Interviewer: The target is the HalOD1 output domain-containing protein from unclassified Halobaculum, possibly just one domain of it. Its sequence is: MSQDATVVRTAGDDACRAVIDAVAAARGVRPIDLDTPLYEAVDPDALRALFPADGRPSATTVEFAWTDCLVTVADGGRVTVTRTGSR
The binder is a nanobody, numbered sequentially along the chain rather than by an antibody scheme. It starts as: QVQLQESGGGLVQAGGSLRLSCAASGRTSIIKVMGWFRQAPGKEREFVATVFLKPGLKVYADFVKGRFTLSRDNAKNMVYLQMNSLKPEDTAVYYCGAKRSRRNFLRAGGYDYWGQGTQVTVSS

The two are predicted to dock like this:
Amino acid sequence: MSQDATVVRTAGDDACRAVIDAVAAARGVRPIDLDTPLYEAVDPDALRALFPADGRPSATTVEFAWTDCLVTVADGGRVTVTRTGSR
Amino acid sequence: QVQLQESGGGLVQAGGSLRLSCAASGRTSIIKVMGWFRQAPGKEREFVATVFLKPGLKVYADFVKGRFTLSRDNAKNMVYLQMNSLKPEDTAVYYCGAKRSRRNFLRAGGYDYWGQGTQVTVSS
């Protein structure tokens, strides 16, 4: 099984939606099939505040684990998800 | 009251590494966020990195560029900053800060408690 499943999304108008979609894609499931809610991994209000919908440049990088994925948000809302392999 | 104590600062050559530690004591159950700021002479205190203690979200300033890594030991109320590939521009007093709320965590004025700071000096 590949450990290199990396998905990239641009946050667009909702950083939380972009994270959810990227993690679902990395895991090969629909977003509604994710069984761990985002708020258990990250404060959604903080994420939206750091990466607002208007696409303004962000001076920060955010990193957190959710499910078996490492999620990084940088570059004004660029979401990178790497699945951490077979565990 | 919460007390914060930094340690691990020192003098290092450019390209070197240091590991900073911050120990929190007192009423630590009220702390939601802990992090690091730095202050070079004549400058204001600058955000470096912070962690939300639950659920563990880490936020880094862009100038870090992967050179610094936050970690923590929840059982000991410790936060660490591993600093690699240090540059002379990283020379500053590094302060550990803590706050009771998740709001305004990128600005020094939003933090409720501070340590006394630890000096980091990077020579060329």
How does that starting design sit?

Designer: It lays CDR2 along a strand of the target. The backbones of binder K58, Y60 and D62 hydrogen-bond with the backbones of target E63, T61 and A59, so the two chains pair like neighbouring strands. Around that pairing, binder F52 packs against target A46, P55 against E40, A41 and V42, L57 against V42, V62 and F64, and V59 against L50, T60 and V62. From CDR3, F105 covers L50, and L106 covers L50 and T60. The D62 side chain also hydrogen-bonds to the backbone of T60.

Interviewer: How far can these descriptions be trusted?

Designer: Every structure and every outcome here is computed by a model, not measured in a laboratory. Whether any of these designs really binds is unknown. Each trial is compared with the incumbent, the best design so far.

Interviewer: The first trial is in CDR3: L106Y. What happens?

Designer: Computed binding goes down, and the incumbent stays. L106 packs on target L50 and T60, while the model finds no dependable placement for Y106. A likely reason is that tyrosine is bigger and carries a polar hydroxyl, which suits nonpolar L50 less well than leucine does.

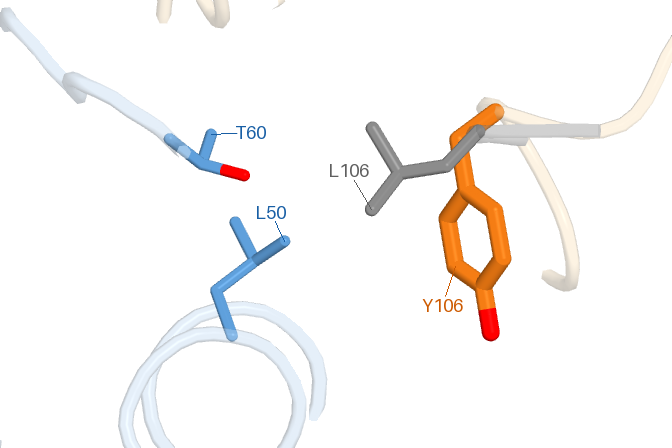
Close-up of L106Y beside target residues L50 and T60, with the old side chain in gray, the new one in orange and the target in blue. Only one of the repeated predictions is pictured each time, with dashes for its possible hydrogen bonds; the discussion ignores those that don't recur across predictions.

Interviewer: Next door, the mutation is F105W. One aromatic ring replaces another.

Designer: It comes out behind in the prediction, so F105 remains. That phenylalanine rests on target L50, and with tryptophan the model no longer commits to a binding pose. The larger ring system may simply be too bulky here, though without a reliable pose that is only an inference.

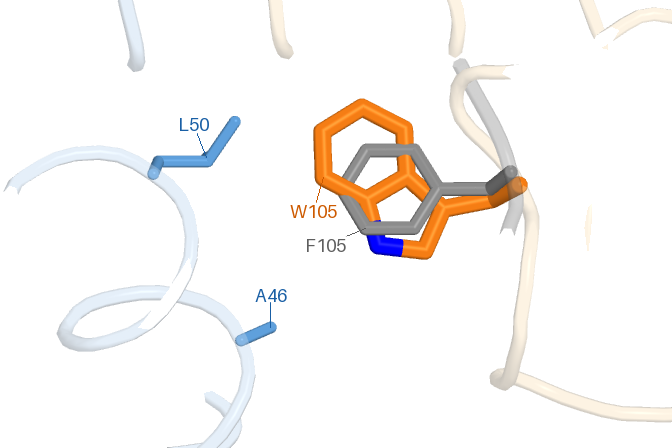
Close-up of F105W, with target residues A46 and L50.

Interviewer: Now two mutations together: P55L in CDR2 and L106F in CDR3.

Designer: The pair scores below the incumbent and is dropped. P55 lies against target E40, A41 and V42, and L106 against L50 and T60. Neither replacement has a trustworthy position in the model. Both new residues are nonpolar, so lost greasiness is not an obvious culprit, and the trial can't say which mutation does the harm.

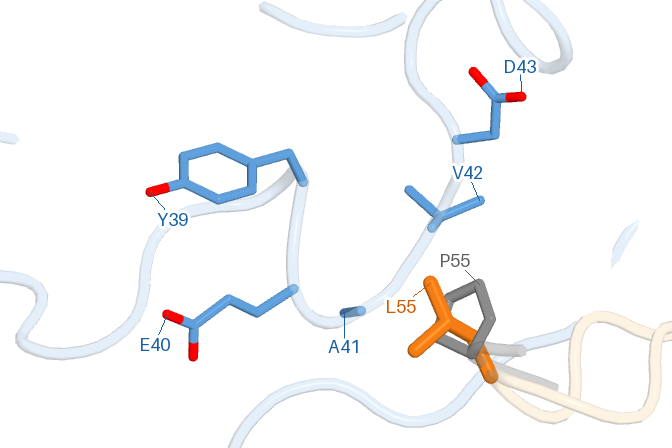
Close-up of P55L, with target residues Y39, E40, A41, V42 and D43.

Interviewer: L57H puts a polar ring in the middle of CDR2. How does it fare?

Designer: The modelled interaction gets much stronger, and L57H joins the incumbent. L57 packs on target V42, V62 and F64. H57 keeps V42 and F64, gives up V62, and adds packing on D43 plus a side-chain hydrogen bond to D43's backbone. That new hydrogen bond plausibly helps. Elsewhere, binder D62 gains a hydrogen bond to T61 but also lies near target D75, and two negative charges side by side are normally unfavorable.

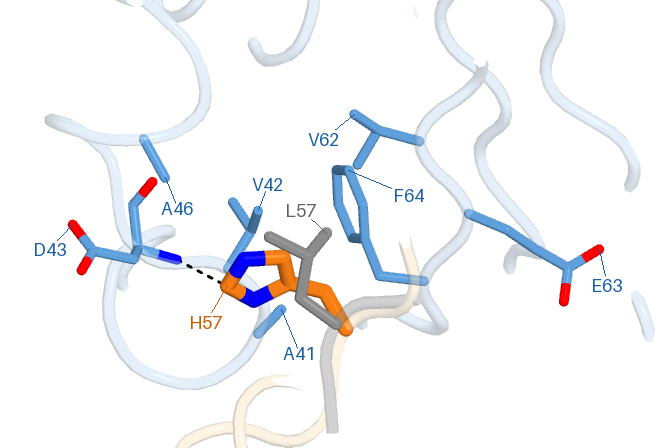
Close-up of L57H, with target residues A41, V42, D43, A46, V62, E63 and F64.

Interviewer: Then the same position changes again: H57R.

Designer: Predicted affinity falls sharply, and H57 is kept. The histidine's packing on target V42, D43 and F64, and its hydrogen bond to D43's backbone, have no dependable counterpart with arginine. Although D43 is negatively charged, arginine's long, positively charged side chain probably sits poorly against nonpolar V42 and F64.

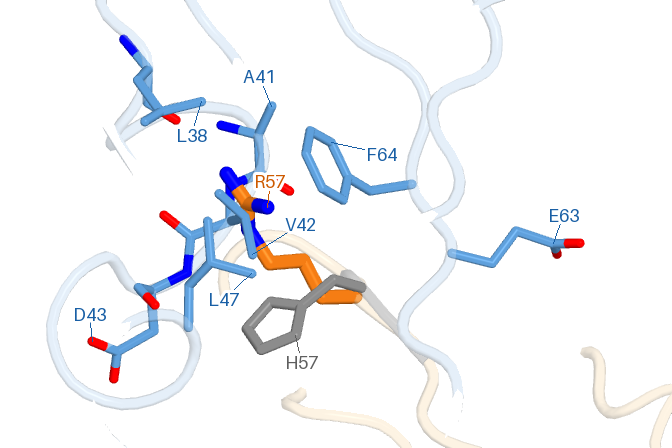
Close-up of H57R, the variant laid onto the earlier design's pose, with target residues L38, A41, V42, D43, L47, E63 and F64.

Interviewer: What about P55E, a negative charge where there is a proline?

Designer: It scores far below the incumbent, which is unchanged. P55 packs against target E40, A41 and V42, and no reliable arrangement appears for E55. Like charges repel, so a glutamate brought next to E40 is a reasonable suspect.

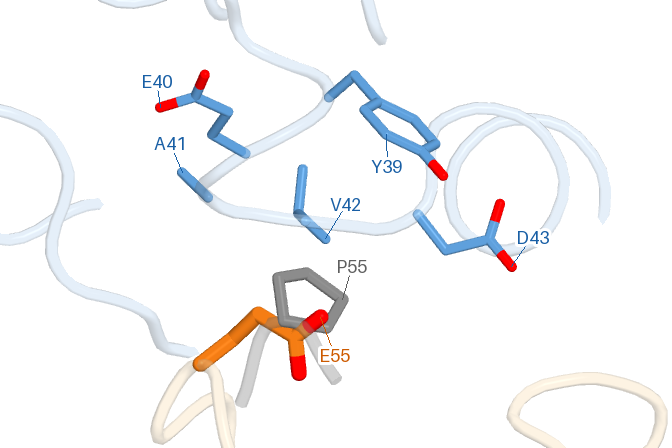
Close-up of P55E, with target residues Y39, E40, A41, V42 and D43.

Interviewer: F52M, also in CDR2, trades an aromatic ring for a flexible nonpolar chain.

Designer: Predicted affinity stays about level, so the mutation is not carried forward. F52 packs on target D43 and A46, whereas M52 packs only on D43. Binder D62 loses its hydrogen bond to T61 but also moves out of its close approach to D75. Those shifts may offset one another, which would fit the flat result.

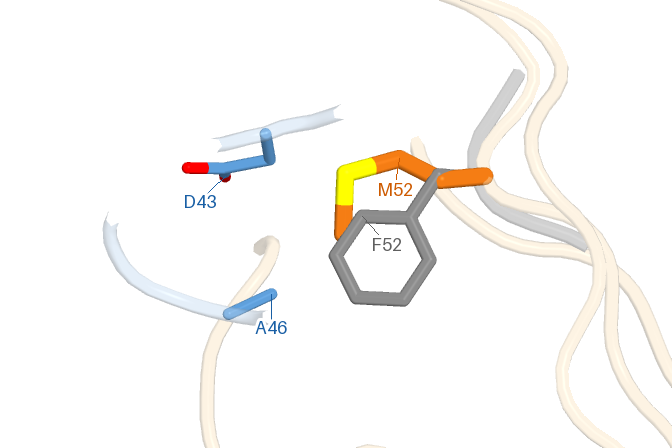
Close-up of F52M, with target residues D43 and A46.

Interviewer: Another pair: V59E in CDR2 and R102S in CDR3.

Designer: Computed binding goes down, and both are left out. V59 packs on target L50, T60 and V62; E59 keeps L50 and hydrogen-bonds to T60. R102 forms a salt bridge with D43, which S102 replaces with a hydrogen bond to D43 and packing on D45 and A46. Losing the opposite-charge pairing could be costly, but the whole pose also shifts, and the two mutations can't be separated.

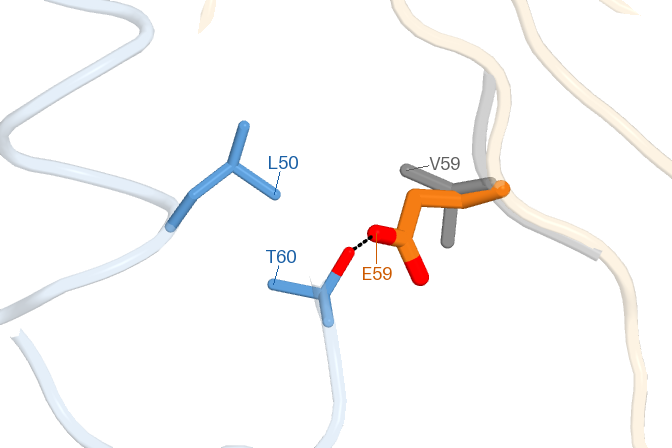
Close-up of V59E, the old binder laid onto the new pose, with target residues L50 and T60.

Interviewer: Next come M34V in CDR1 and G56E in CDR2, made together.

Designer: They come out ahead in the prediction, and both enter the incumbent alongside H57. The contacts don't explain why. Residue 34 has no steady contact with the target before or after. G56 has none either, and E56 only grazes A41 and F64. Meanwhile F52 stops packing on D43, and H57 loses its hydrogen bond to D43's backbone. The credit belongs to the pair, not to either mutation alone.

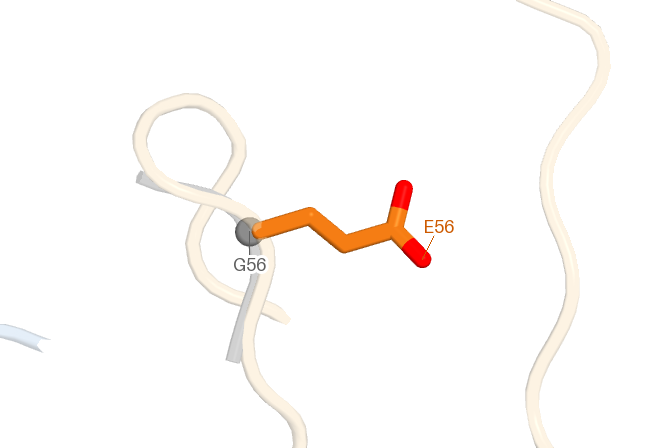
Close-up of G56E, with no target residue close enough to be drawn.

Interviewer: L106Y returns, now in this updated background.

Designer: This time the modelled interaction gets much weaker, and L106 stays. Leucine still packs on target L50 and T60, and tyrosine again leaves the model without a pose it can stand behind. As before, tyrosine's extra size and polar hydroxyl are the likely problem.

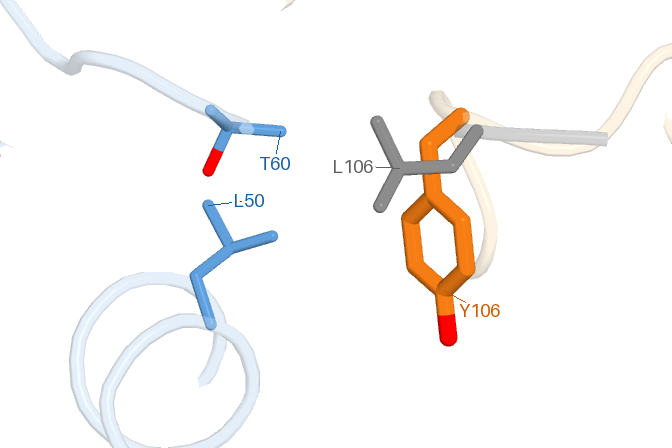
Close-up of L106Y in the updated design, with target residues L50 and T60.

Interviewer: And K58Y together with L106Y?

Designer: The double mutant scores far below the incumbent, so neither is adopted. K58 pairs with target E63 through its backbone, and L106 packs on L50 and T60; the model places neither tyrosine with confidence. L106Y alone already causes a large predicted loss in this same background, so the result says little about K58Y itself.

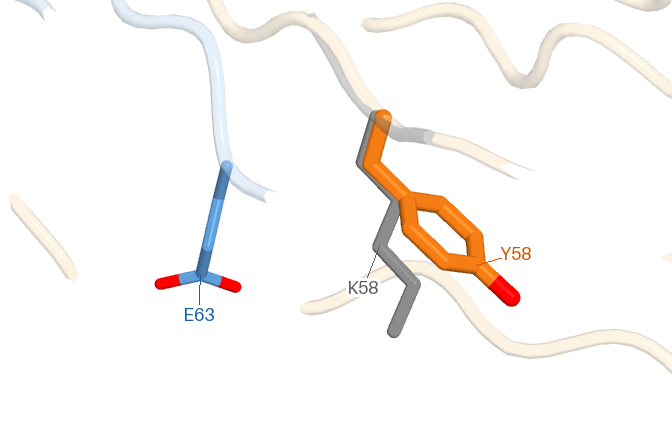
Close-up of K58Y, with target residue E63.

Interviewer: Two CDR2 mutations now: P55I and V59D.

Designer: Predicted affinity drops a long way, and the incumbent keeps P55 and V59. The proline covers target E40, A41 and V42, and the valine covers L50, T60 and V62. Neither new side chain settles reliably in the model. Aspartate's charge is a poor match for nonpolar L50 and V62, which may contribute, but the effect of P55I is not isolated.

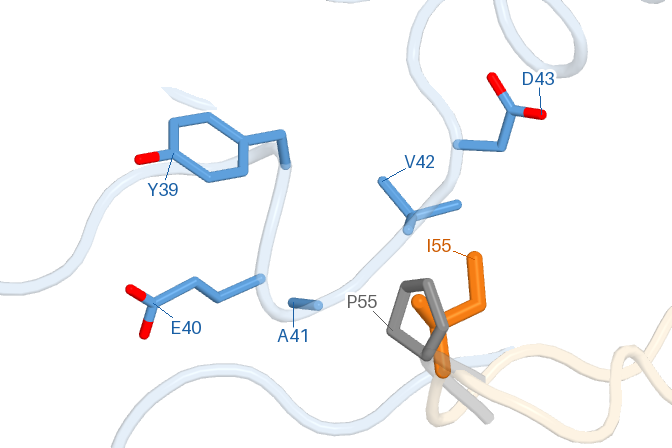
Close-up of P55I, the variant laid onto the earlier design's pose, with target residues Y39, E40, A41, V42 and D43.

Interviewer: E56I is paired with L106N. What does the model say?

Designer: The combination comes out far behind in the prediction and is rejected. E56 only brushes target A41 and F64, while L106 packs on L50 and T60. The model offers no firm position for I56 or N106. Swapping a nonpolar leucine for polar asparagine beside L50 could well hurt, yet the share belonging to each mutation is unknown.

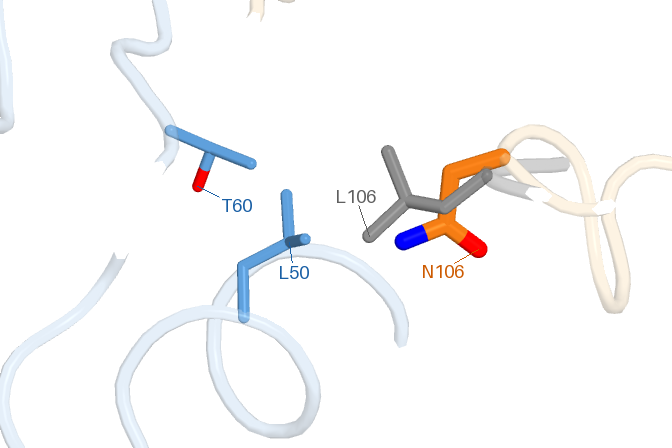
Close-up of L106N, with target residues L50 and T60.

Interviewer: F105K puts a positive charge in CDR3.

Designer: Computed binding goes down by a large margin, so F105 stays. In the incumbent, the phenylalanine packs on target A46 and L50. No credible pose emerges with K105. Lysine's charge probably makes it a bad partner for those two nonpolar residues.

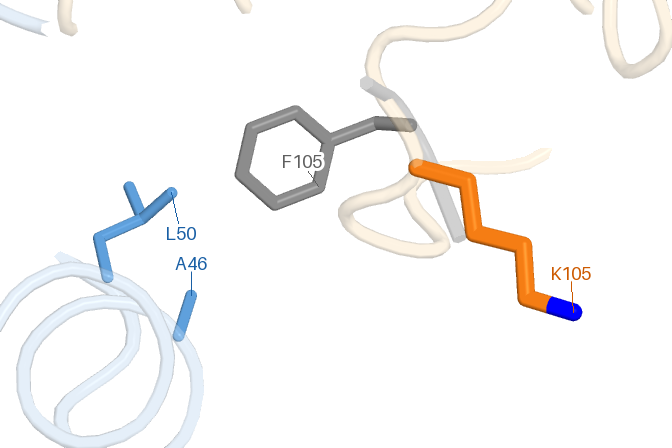
Close-up of F105K, with target residues A46 and L50.

Interviewer: F52Y adds only a hydroxyl to the ring in CDR2.

Designer: It scores below the incumbent, and F52 is retained. In this background F52 makes only light contact with target A46, while Y52 packs on D43. On paper that looks like a fuller contact, so the contacts don't account for the drop.

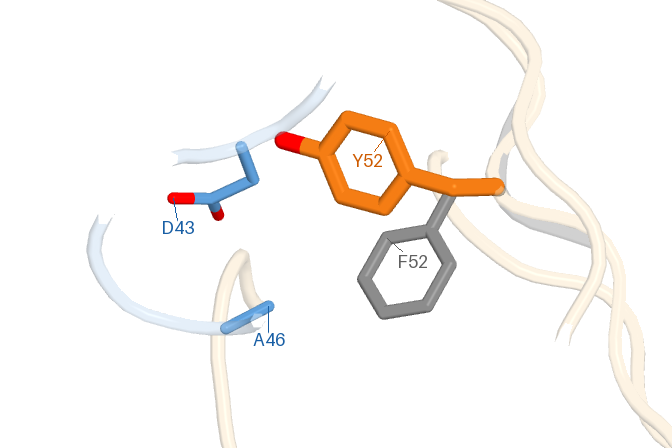
Close-up of F52Y, with target residues D43 and A46.

Interviewer: E56D keeps the negative charge but shortens the side chain.

Designer: The modelled interaction gets weaker, and E56 remains. Both residues touch target A41 and F64 only lightly. F52 and R102 even gain packing on D43 with the aspartate. Nothing in those contacts explains the loss, though it does show that the charge alone is not enough for the model.

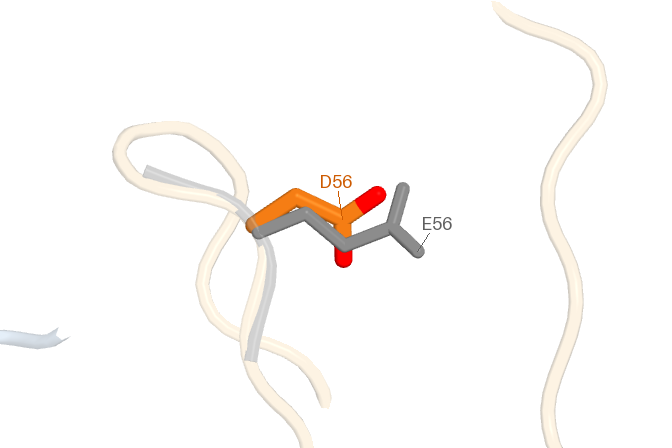
Close-up of E56D, with no target residue close enough to be drawn.

Interviewer: Back to the middle of CDR2, with H57M.

Designer: Predicted affinity rises by a large margin, and M57 replaces H57 in the incumbent. Histidine packs on target V42, D43 and F64; methionine packs on V42 and V62, and binder F52 regains its packing on D43. A neutral, flexible, nonpolar side chain plausibly suits the two valines.

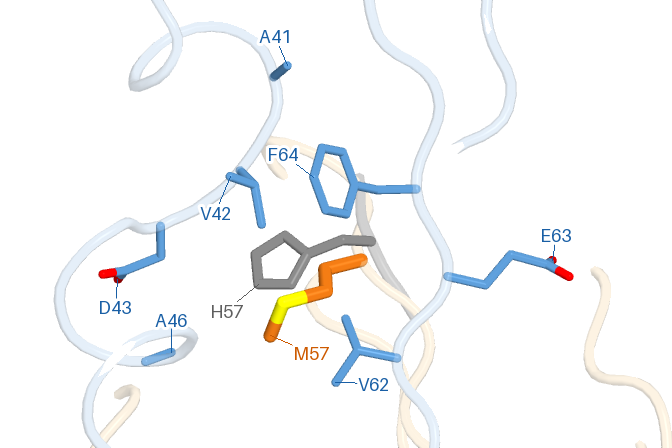
Close-up of H57M, with target residues A41, V42, D43, A46, V62, E63 and F64.

Interviewer: V59I makes a nonpolar side chain slightly larger.

Designer: The prediction barely separates it from the incumbent, so V59 is kept. Valine and isoleucine pack on the same target residues: L50, T60 and V62. M57 also picks up packing on A46 and L47, without a clear predicted benefit. The similar nonpolar character of the two side chains fits the near tie.

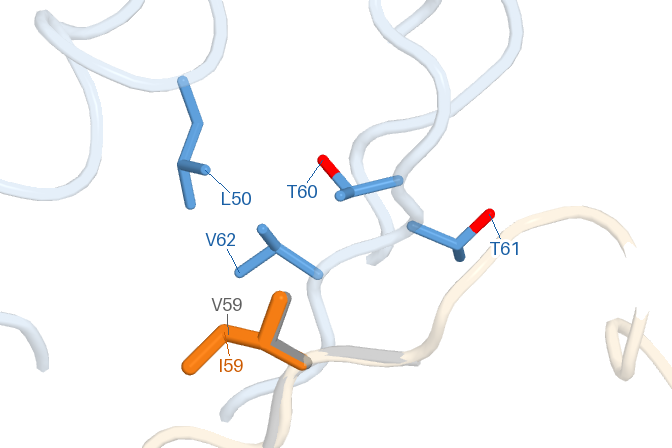
Close-up of V59I, with target residues L50, T60, T61 and V62.

Interviewer: And V59S, at that same position?

Designer: It comes out behind in the prediction and is not carried forward. V59 packs on target L50, T60 and V62, while S59 only skims T60, T61 and V62. Binder D62 also loses its packing on T60 and its hydrogen bonds to T61. New packing by F47 on T60, and by K58 and Y60 on E63, does not make up for this in the score. Serine is smaller and more polar, so weaker nonpolar packing is a likely reason.

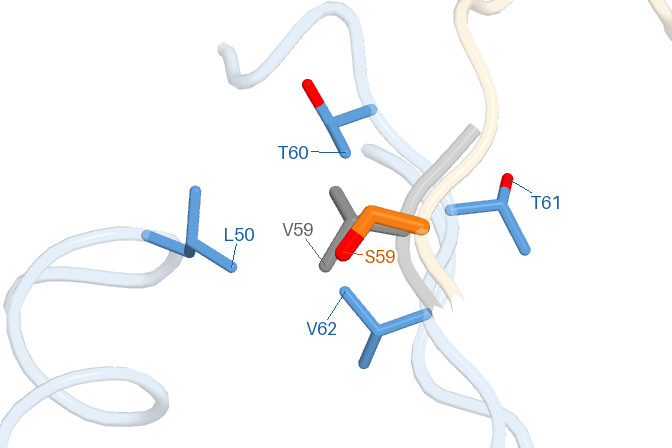
Close-up of V59S, with target residues L50, T60, T61 and V62.

Interviewer: So which design finishes as the overall best?

Designer: The incumbent carrying M34V, G56E and L57M, which scores far above the starting design. Its full sequence is: QVQLQESGGGLVQAGGSLRLSCAASGRTSIIKVVGWFRQAPGKEREFVATVFLKPEMKVYADFVKGRFTLSRDNAKNMVYLQMNSLKPEDTAVYYCGAKRSRRNFLRAGGYDYWGQGTQVTVSS

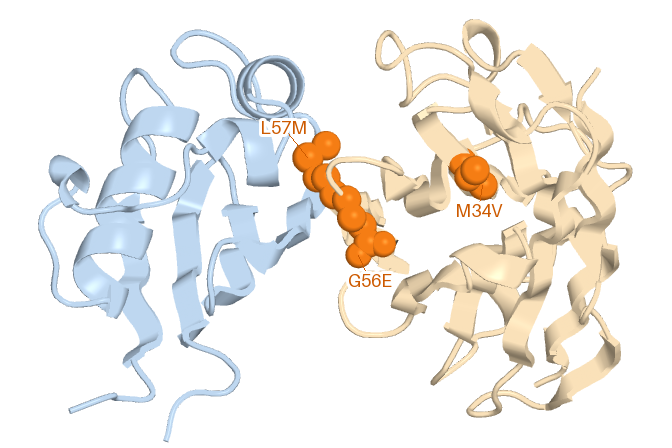
The whole final complex, with the target in pale blue, the binder in pale orange and the side chains that differ from the start as orange spheres.

Interviewer: What does this target want from a binder?

Designer: The predictions favor a strand-like CDR2 whose backbone pairs with target A59, T61 and E63, flanked by nonpolar side chains.

Position 57 faces V42 and V62 and shows the largest predicted gains. Methionine does best, histidine beats leucine, and arginine is one to avoid. Position 59 wants a branched nonpolar residue: valine and isoleucine score alike, serine loses, and acidic residues appear only in losing pairs.

At 55, keep proline against E40, A41 and V42. Glutamate there is strongly disfavored; leucine and isoleucine are tested only alongside other mutations. In CDR3, keep F105 against A46 and L50, avoiding tryptophan and especially lysine. Keep L106 against L50 and T60, since tyrosine loses in both backgrounds; phenylalanine and asparagine fail only in pairs.

Position 52 tolerates phenylalanine or methionine, with tyrosine less favored. Glutamate at 56 scores above aspartate, but its gain over glycine arrives together with M34V, so it stays unassigned. R102 forms a modelled salt bridge with D43, and K65 one with D75. Both make sense as opposite charges, but neither is tested on its own.